# A minibinder against a bacterial peroxiredoxin

Our target was a bacterial thioredoxin-dependent peroxiredoxin, an enzyme that reduces peroxides. Its site combined a pair of strands, their connecting loop and a neighbouring, more polar patch.

The target sequence: MTSLSVGDKAPHFVLPSNDEQEISLLALGGSKIVLYFYPKDDTSGCTAEAINFSSLKADFDEESTILIGISPDSIASHKKFHQKHNLSITLLADESKEVLKSYDVWKEKSMFGKKYMGVVRTTFLIDEKGIIAQIWKPVTLKNHAQSVLKMVKSLKQ

The starting binder, 78 residues in three helices: SAYEEYLFYRYVFLYIYYARRHIRLIRAGRENDPEAIRLQQILDRLAVRINRLAAGNDEMQKFLDDLIAQYDDLFAGQ

Folding the sequences together gives this model.
Amino acid sequence: MTSLSVGDKAPHFVLPSNDEQEISLLALGGSKIVLYFYPKDDTSGCTAEAINFSSLKADFDEESTILIGISPDSIASHKKFHQKHNLSITLLADESKEVLKSYDVWKEKSMFGKKYMGVVRTTFLIDEKGIIAQIWKPVTLKNHAQSVLKMVKSLKQ
Amino acid sequence: SAYEEYLFYRYVFLYIYYARRHIRLIRAGRENDPEAIRLQQILDRLAVRINRLAAGNDEMQKFLDDLIAQYDDLFAGQ
Repeated sequence: MTSLSVGDKAPHFVLPSNDEQEISLLALGGSKIVLYFYPKDDTSGCTAEAINFSSLKADFDEESTILIGISPDSIASHKKFHQKHNLSITLLADESKEVLKSYDVWKEKSMFGKKYMGVVRTTFLIDEKGIIAQIWKPVTLKNHAQSVLKMVKSLKQ
Repeated sequence: SAYEEYLFYRYVFLYIYYARRHIRLIRAGRENDPEAIRLQQILDRLAVRINRLAAGNDEMQKFLDDLIAQYDDLFAGQ
């Protein structure tokens, strides 16, 4: 069950965004990256998380930090979600779930004795060299975006 | 029956109540605490009772499926 740890190299990916551009993790080198995994567009928790990160985008930009959200939803879903809530962050579509699996966030959930696969809400902070500097797993939504920003500020270049 | 319908919704309500407490402990890394273990036992027993009442009842089964689809919203902020 070994997953990623602080100090590990972040698994590489190339995924399409809500703007229909391909985003390569390696191409973003030189910036810090907040990479957060969420279960599903336009649910209350995921909406709150996305809005909270968007509200702090200017603060993250000041810290040379890119905000990226990833879920198994389609590009079309991401476009609607992004437009509906006037989000300012980039949303990546991982419909195949291969990136979710490589980050070890695609996990079995159980309710009423029934089992199904889903995303464990998880956030990674990746430094300028592509190394995982912090992990929030699982995420507790209260003050999460501000806690991530605090950690980003503590890293100092 | 009306009584079976009452029990079904009561057990579903209790299941969600205890599941919220249980997942809070799991998310805090306390899955092996005696309280977490006890809550899991309660959830297991409620699940058996819920599924027994829902057996052969399409309306009840749909209600459970709809709640499962809302999993992340039901447990957000725990």

The target offered hydrophobic Met111 and Phe112, flanked by Lys109, Lys114 and Tyr116, with Lys40, Thr43, Ser44 and Arg121 nearby. Nobody measured binding here; structures and outcomes alike were computed. Each step made substitutions in the working design, the best binder up to that point.

## Around the target's Met111 and Phe112

We began with asparagine 51 to tyrosine and isoleucine 68 to valine. The binder's Asn51 hydrogen-bonded to the target's Phe112 backbone, while Ile68 lay against Met111, Phe112, Lys114 and Tyr116. The pair, it seemed, left predicted affinity lower. No reliable pose emerged to explain why, and we kept the starting design.

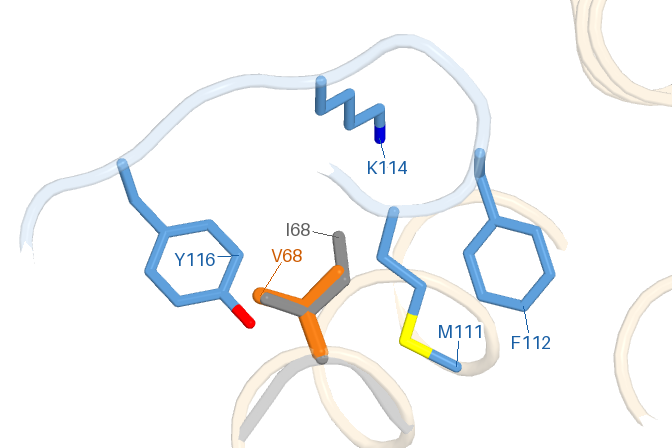
Isoleucine 68 (gray) to valine (orange), overlaid on the earlier pose, with target Met111, Phe112, Lys114 and Tyr116 in blue. Each close-up shows one of several predicted models, with close polar atoms joined by dashes; a bond that most other predictions lack is treated as absent in the text.

Next came leucine 64 to isoleucine and isoleucine 68 to aspartate, both at positions touching the target's Phe112. Under these substitutions, the modelled interface became far weaker. The binder could not be placed with confidence, perhaps because a charge now faced hydrophobic side chains.

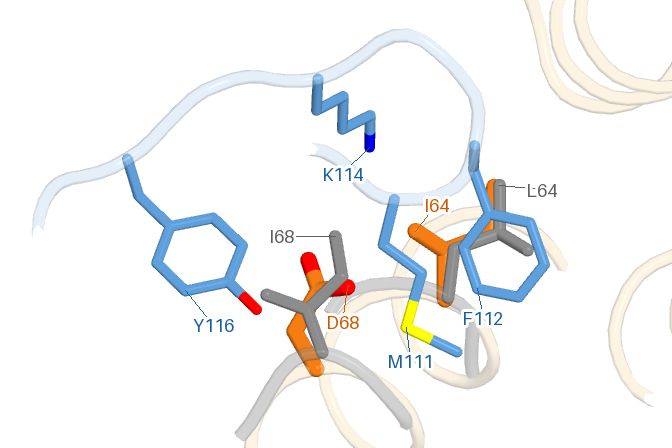
Leucine 64 to isoleucine and isoleucine 68 to aspartate, overlaid on the earlier pose beside target Met111 and Phe112.

The third step paired glutamine 41 to arginine with tyrosine 71 to tryptophan. Gln41 had no consistent partner, whereas Tyr71 rested on the target's Lys109, Met111 and Tyr116. The predicted effect on binding was positive, and both entered the working design. Trp71 packed against Met111 alone; the binder's Asp73 gained a hydrogen bond to Thr43, and its Leu74 left Met111. With Arg41 making no steady contact, the larger ring was the likelier contributor, though it was not tested alone.

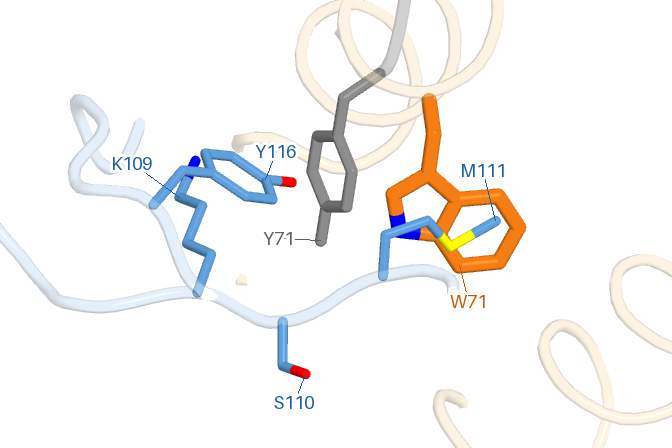
Tyrosine 71 to tryptophan, with target Lys109, Ser110, Met111 and Tyr116.

Then came tyrosine 15 to isoleucine and alanine 76 to glutamine. Tyr15 touched the target's Met111 and Phe112 and hydrogen-bonded to the Phe112 backbone; Ala76 met Pro39 and shared a backbone hydrogen bond with Arg121. These substitutions appeared to leave computed affinity far lower. No dependable pose remained, and either could have been responsible.

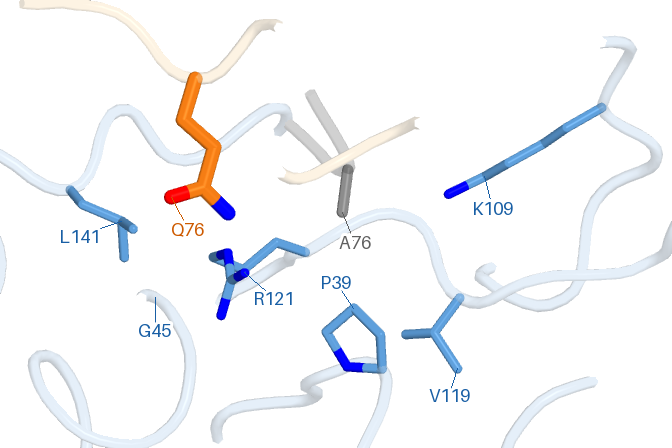
Alanine 76 to glutamine, overlaid on the earlier pose near target Pro39 and Arg121.

Step five combined tyrosine 15 to tryptophan, isoleucine 16 to methionine and alanine 47 to threonine. Tyr15 and Ala47 lay against the target's Phe112, while Ile16 only grazed it and Met111. With these, the predicted interface became much weaker. The pose was uncertain; added bulk may have crowded Phe112.

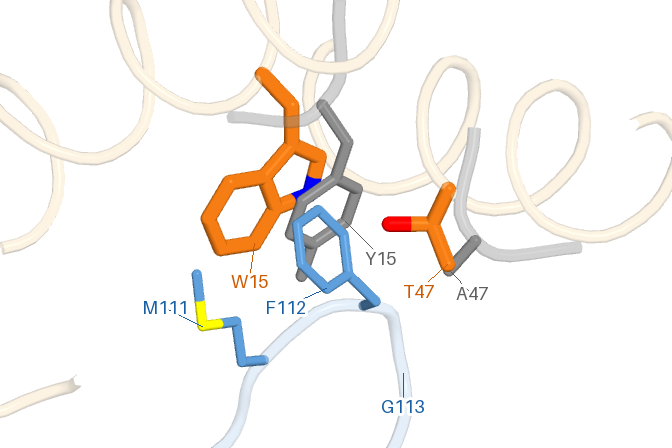
Tyrosine 15 to tryptophan and alanine 47 to threonine, with target Met111, Phe112 and Gly113.

## Along the binder's third helix

We then had arginine 45 to glutamate and isoleucine 68 to glutamine. Arg45 lacked a steady partner, and Ile68 sat among the target's Met111, Phe112, Lys114 and Tyr116. The computed effect on binding was positive, so both were carried forward.

Gln68 kept that packing except on Lys114, hydrogen-bonded to the Met111 backbone, and bonded through its own backbone to Tyr116. The pose shifted: the binder's Asp66 formed a salt bridge with Lys40, its Ala69 met Lys40 and its Gln70 met Thr43. Bonds from its Gln61 and Asp65 to Lys114, and from Asp73 to Thr43, disappeared. Glutamine can pack with its stem and bond with its tip, which plausibly suited this position, although Glu45 may have contributed.

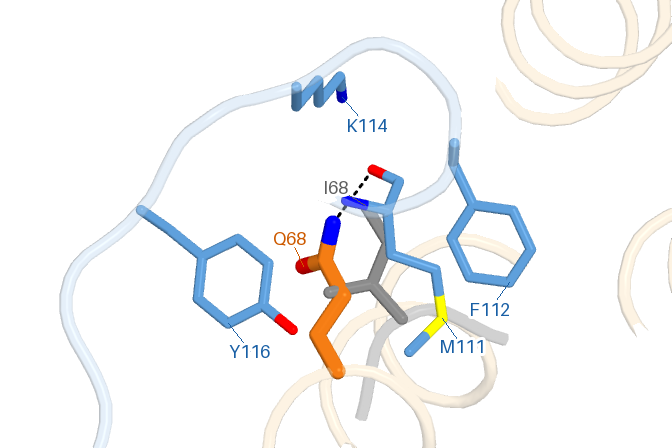
Isoleucine 68 to glutamine, with target Met111, Phe112, Lys114 and Tyr116.

Step seven brought aspartate 72 to asparagine, aspartate 73 to glutamate and alanine 76 to proline. The aspartates formed salt bridges with the target's Lys109 and Arg121, respectively, and Ala76 now touched Pro138. This seemed to leave predicted affinity much lower. Without a trustworthy pose, the lost charge and proline's rigid backbone were only suspects.

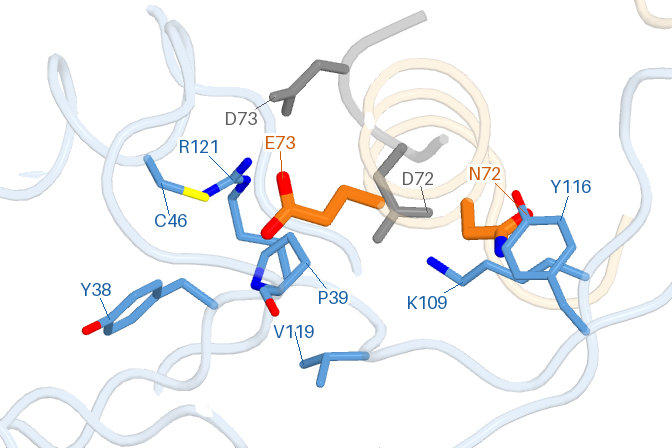
Aspartate 72 to asparagine and aspartate 73 to glutamate, overlaid on the earlier pose near target Lys109 and Arg121.

Next were glutamine 61 to methionine and alanine 69 to valine. Gln61 brushed the target's Lys114, and Ala69 touched Lys40. Under this pair, the modelled interface became weaker. Val69 reached Thr43 too, and new packing appeared elsewhere, but the binder's Asp66 lost its salt bridge, and its Tyr15 lost both Met111 and the bond to Phe112. Those losses probably outweighed the gains.

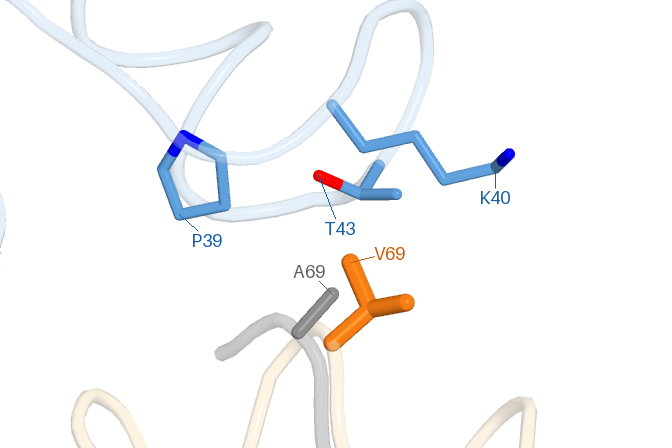
Alanine 69 to valine, with target Pro39, Lys40 and Thr43.

## The target's strands and their loop

Step nine joined valine 12 to methionine, tyrosine 15 to histidine and alanine 69 to arginine. Val12 and Tyr15 contacted the target's Phe112, and Ala69 its Lys40. The predicted effect on binding was strongly negative. No convincing pose was found; reshaping the pocket or setting arginine beside a lysine could each have hurt.

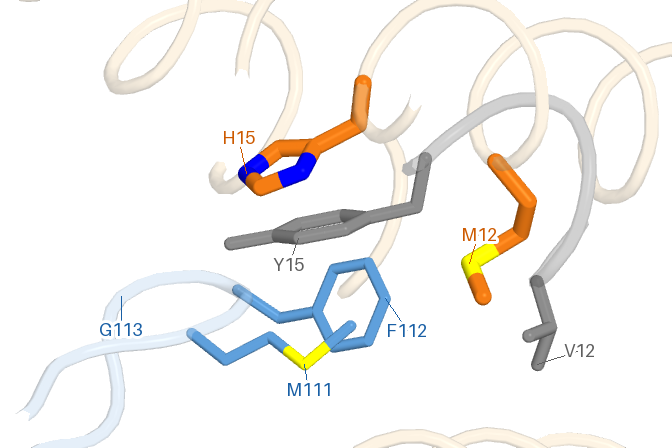
Valine 12 to methionine and tyrosine 15 to histidine, with target Met111 and Phe112.

Then came lysine 62 to arginine, glutamine 68 to isoleucine and leucine 74 to isoleucine. Lys62 had no regular partner, Gln68 bonded to the target's Met111 and Tyr116, and Leu74 again touched Met111. Together they appeared to leave computed affinity far lower. Ile74 stayed on Met111 and Ile68 regained Lys114, but position 68's hydrogen bonds vanished, as did the newer contacts with Lys40 and Thr43. This suggested that Gln68 had supported the shifted pose.

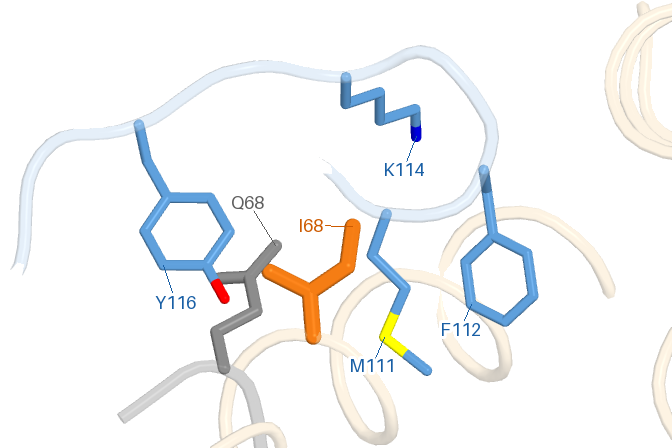
Glutamine 68 to isoleucine, with target Met111, Phe112, Lys114 and Tyr116.

Glutamine 68 to isoleucine recurred, now with tryptophan 71 to aspartate. Trp71 lay on the target's Lys109 and Met111 and bonded to the Ser110 backbone. Under these substitutions, the predicted interface became weaker. Asp71 made a salt bridge with Lys109 and a hydrogen bond to Tyr116, and the earlier bonds to Lys114 returned. Yet the same Lys40 and Thr43 contacts went, again implicating position 68.

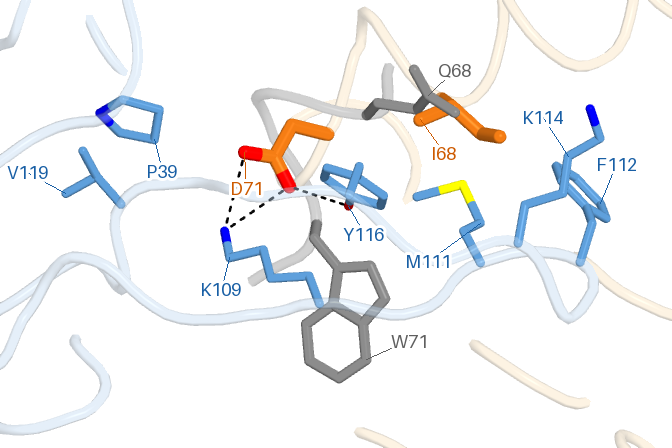
Glutamine 68 to isoleucine and tryptophan 71 to aspartate, with target Lys109, Met111 and Tyr116.

## From the target's Ser44 to its Phe112

Step twelve was tyrosine 15 to threonine with glutamine 70 to tyrosine. Tyr15 held the target's Met111 and Phe112, while Gln70 touched Thr43 and hydrogen-bonded to Ser44 and Gly45. The modelled effect on binding was sharply negative. The pose was unresolved, possibly because both patches were disturbed at once.

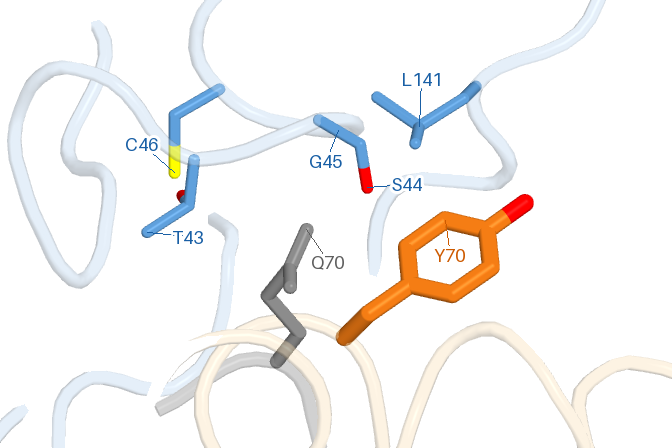
Glutamine 70 to tyrosine, with target Thr43, Ser44 and Gly45.

Tyrosine 15 to tryptophan followed, alongside alanine 69 to lysine, altering contacts with the target's Phe112 and Lys40, respectively. The pair seemed to leave predicted affinity far lower. Trp15 still packed against Met111 and Phe112 but lacked the hydrogen bond, hinting that tyrosine's hydroxyl mattered. Lys69 found no steady partner, perhaps repelled by Lys40. Despite gains elsewhere, the binder's Asp66 lost its salt bridge and its Gln68 lost Met111.

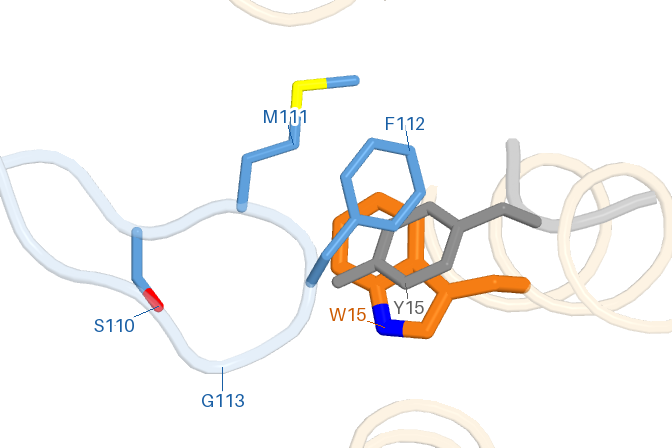
Tyrosine 15 to tryptophan, with target Met111 and Phe112.

Next came asparagine 51 to leucine, glutamine 61 to arginine and leucine 67 to tryptophan. Asn51 bonded to the target's Phe112, Leu67 packed against it, and Gln61 skimmed Lys114. With these, the computed interface became far weaker. No pose could be trusted, but leucine cannot supply asparagine's side-chain hydrogen bond, and tryptophan may have overfilled the pocket.

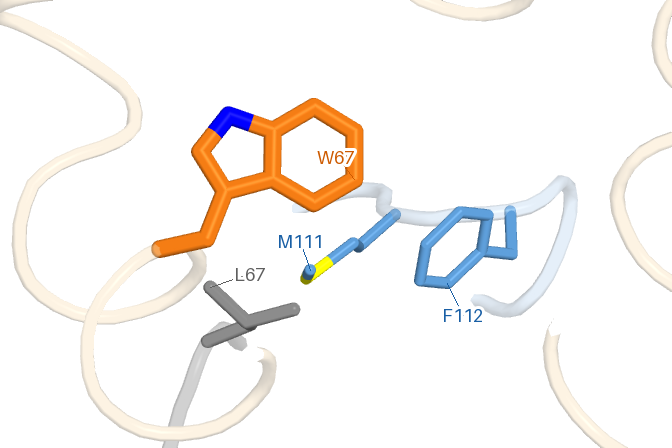
Leucine 67 to tryptophan, with target Met111 and Phe112.

## The target's Lys109 and its hydrophobic neighbours

Step fifteen paired aspartate 65 to glutamate with aspartate 72 to valine. Asp65 scarcely reached the target's Lys40; Asp72 formed a salt bridge with Lys109 and bonded to the Arg121 backbone. The predicted effect on binding was strongly negative. Glu65 held no partner, Val72 made only glancing contacts, and the binder's Gln70 lost its bonds to the Ser44 and Gly45 backbone. The carboxylate at 72 had probably anchored this end of the helix.

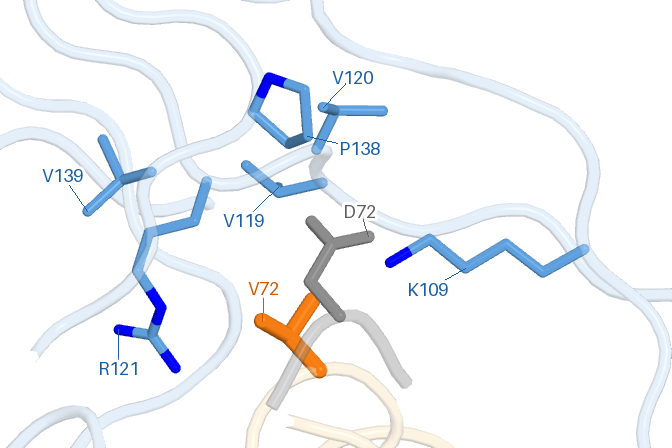
Aspartate 72 to valine, with target Lys109, Arg121 and Val139.

Then we had aspartate 33 to glutamate, leucine 67 to lysine and leucine 74 to isoleucine. Asp33, in a loop, had no steady contact; Leu67 touched the target's Phe112, and Leu74 its Met111. These appeared to leave predicted affinity higher, and all were kept. Lys67 still packed against Phe112, presumably through its hydrocarbon stem, and Ile74 retained Met111. The binder's Asp66 traded its salt bridge for hydrogen bonds to Ser44, its Ala69 left Lys40, and its Gln68 lost the bond to Met111. The Ser44 bonds may explain the gain, but no single substitution could be credited.

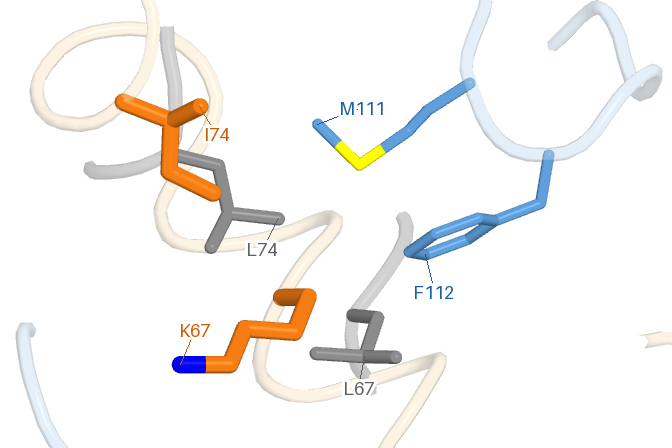
Leucine 67 to lysine and leucine 74 to isoleucine, with target Met111 and Phe112.

## The whole interface

That working design was the best overall, with a confidently modelled interface and predicted binding far better than at the start. It carried Glu33, Arg41, Glu45, Lys67, Gln68, Trp71 and Ile74.

Its sequence: SAYEEYLFYRYVFLYIYYARRHIRLIRAGRENEPEAIRLQRILDELAVRINRLAAGNDEMQKFLDDKQAQWDDIFAGQ

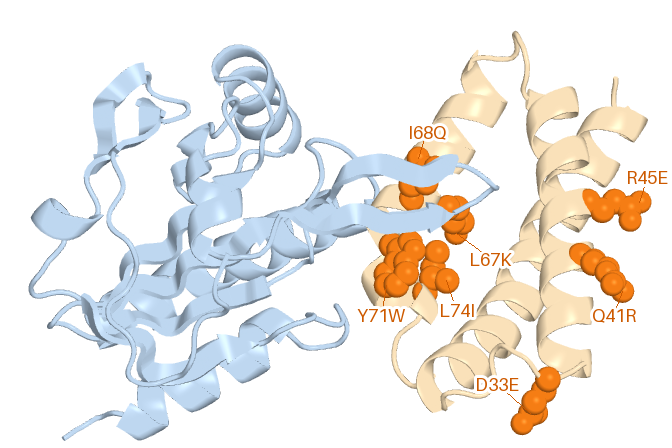
The final complex, with the target pale blue, the binder pale orange and side chains that differ from the start as orange spheres.

So what did this target want? Substitutions always came in groups, so the lessons are inferences. The predictions favored a pocket around the target's Phe112, lined by the binder's Val12, Ala47, Ile50, Leu64 and a leucine or lysine at 67, with Tyr15 and Asn51 bonding to the target backbone. They favored covering Met111 with a large ring at binder position 71 and hydrophobic residues at 74 and 75, plus glutamine at 68. At the edge, they favored the binder's Asp72 facing Lys109, and hydrogen-bonding side chains at 66 and 70 facing Ser44.

They disfavored designs that replaced the binder's Tyr15 or Asn51, added bulk around the target's Phe112, neutralized Asp72, or put a positive charge at position 69, beside the target's Lys40.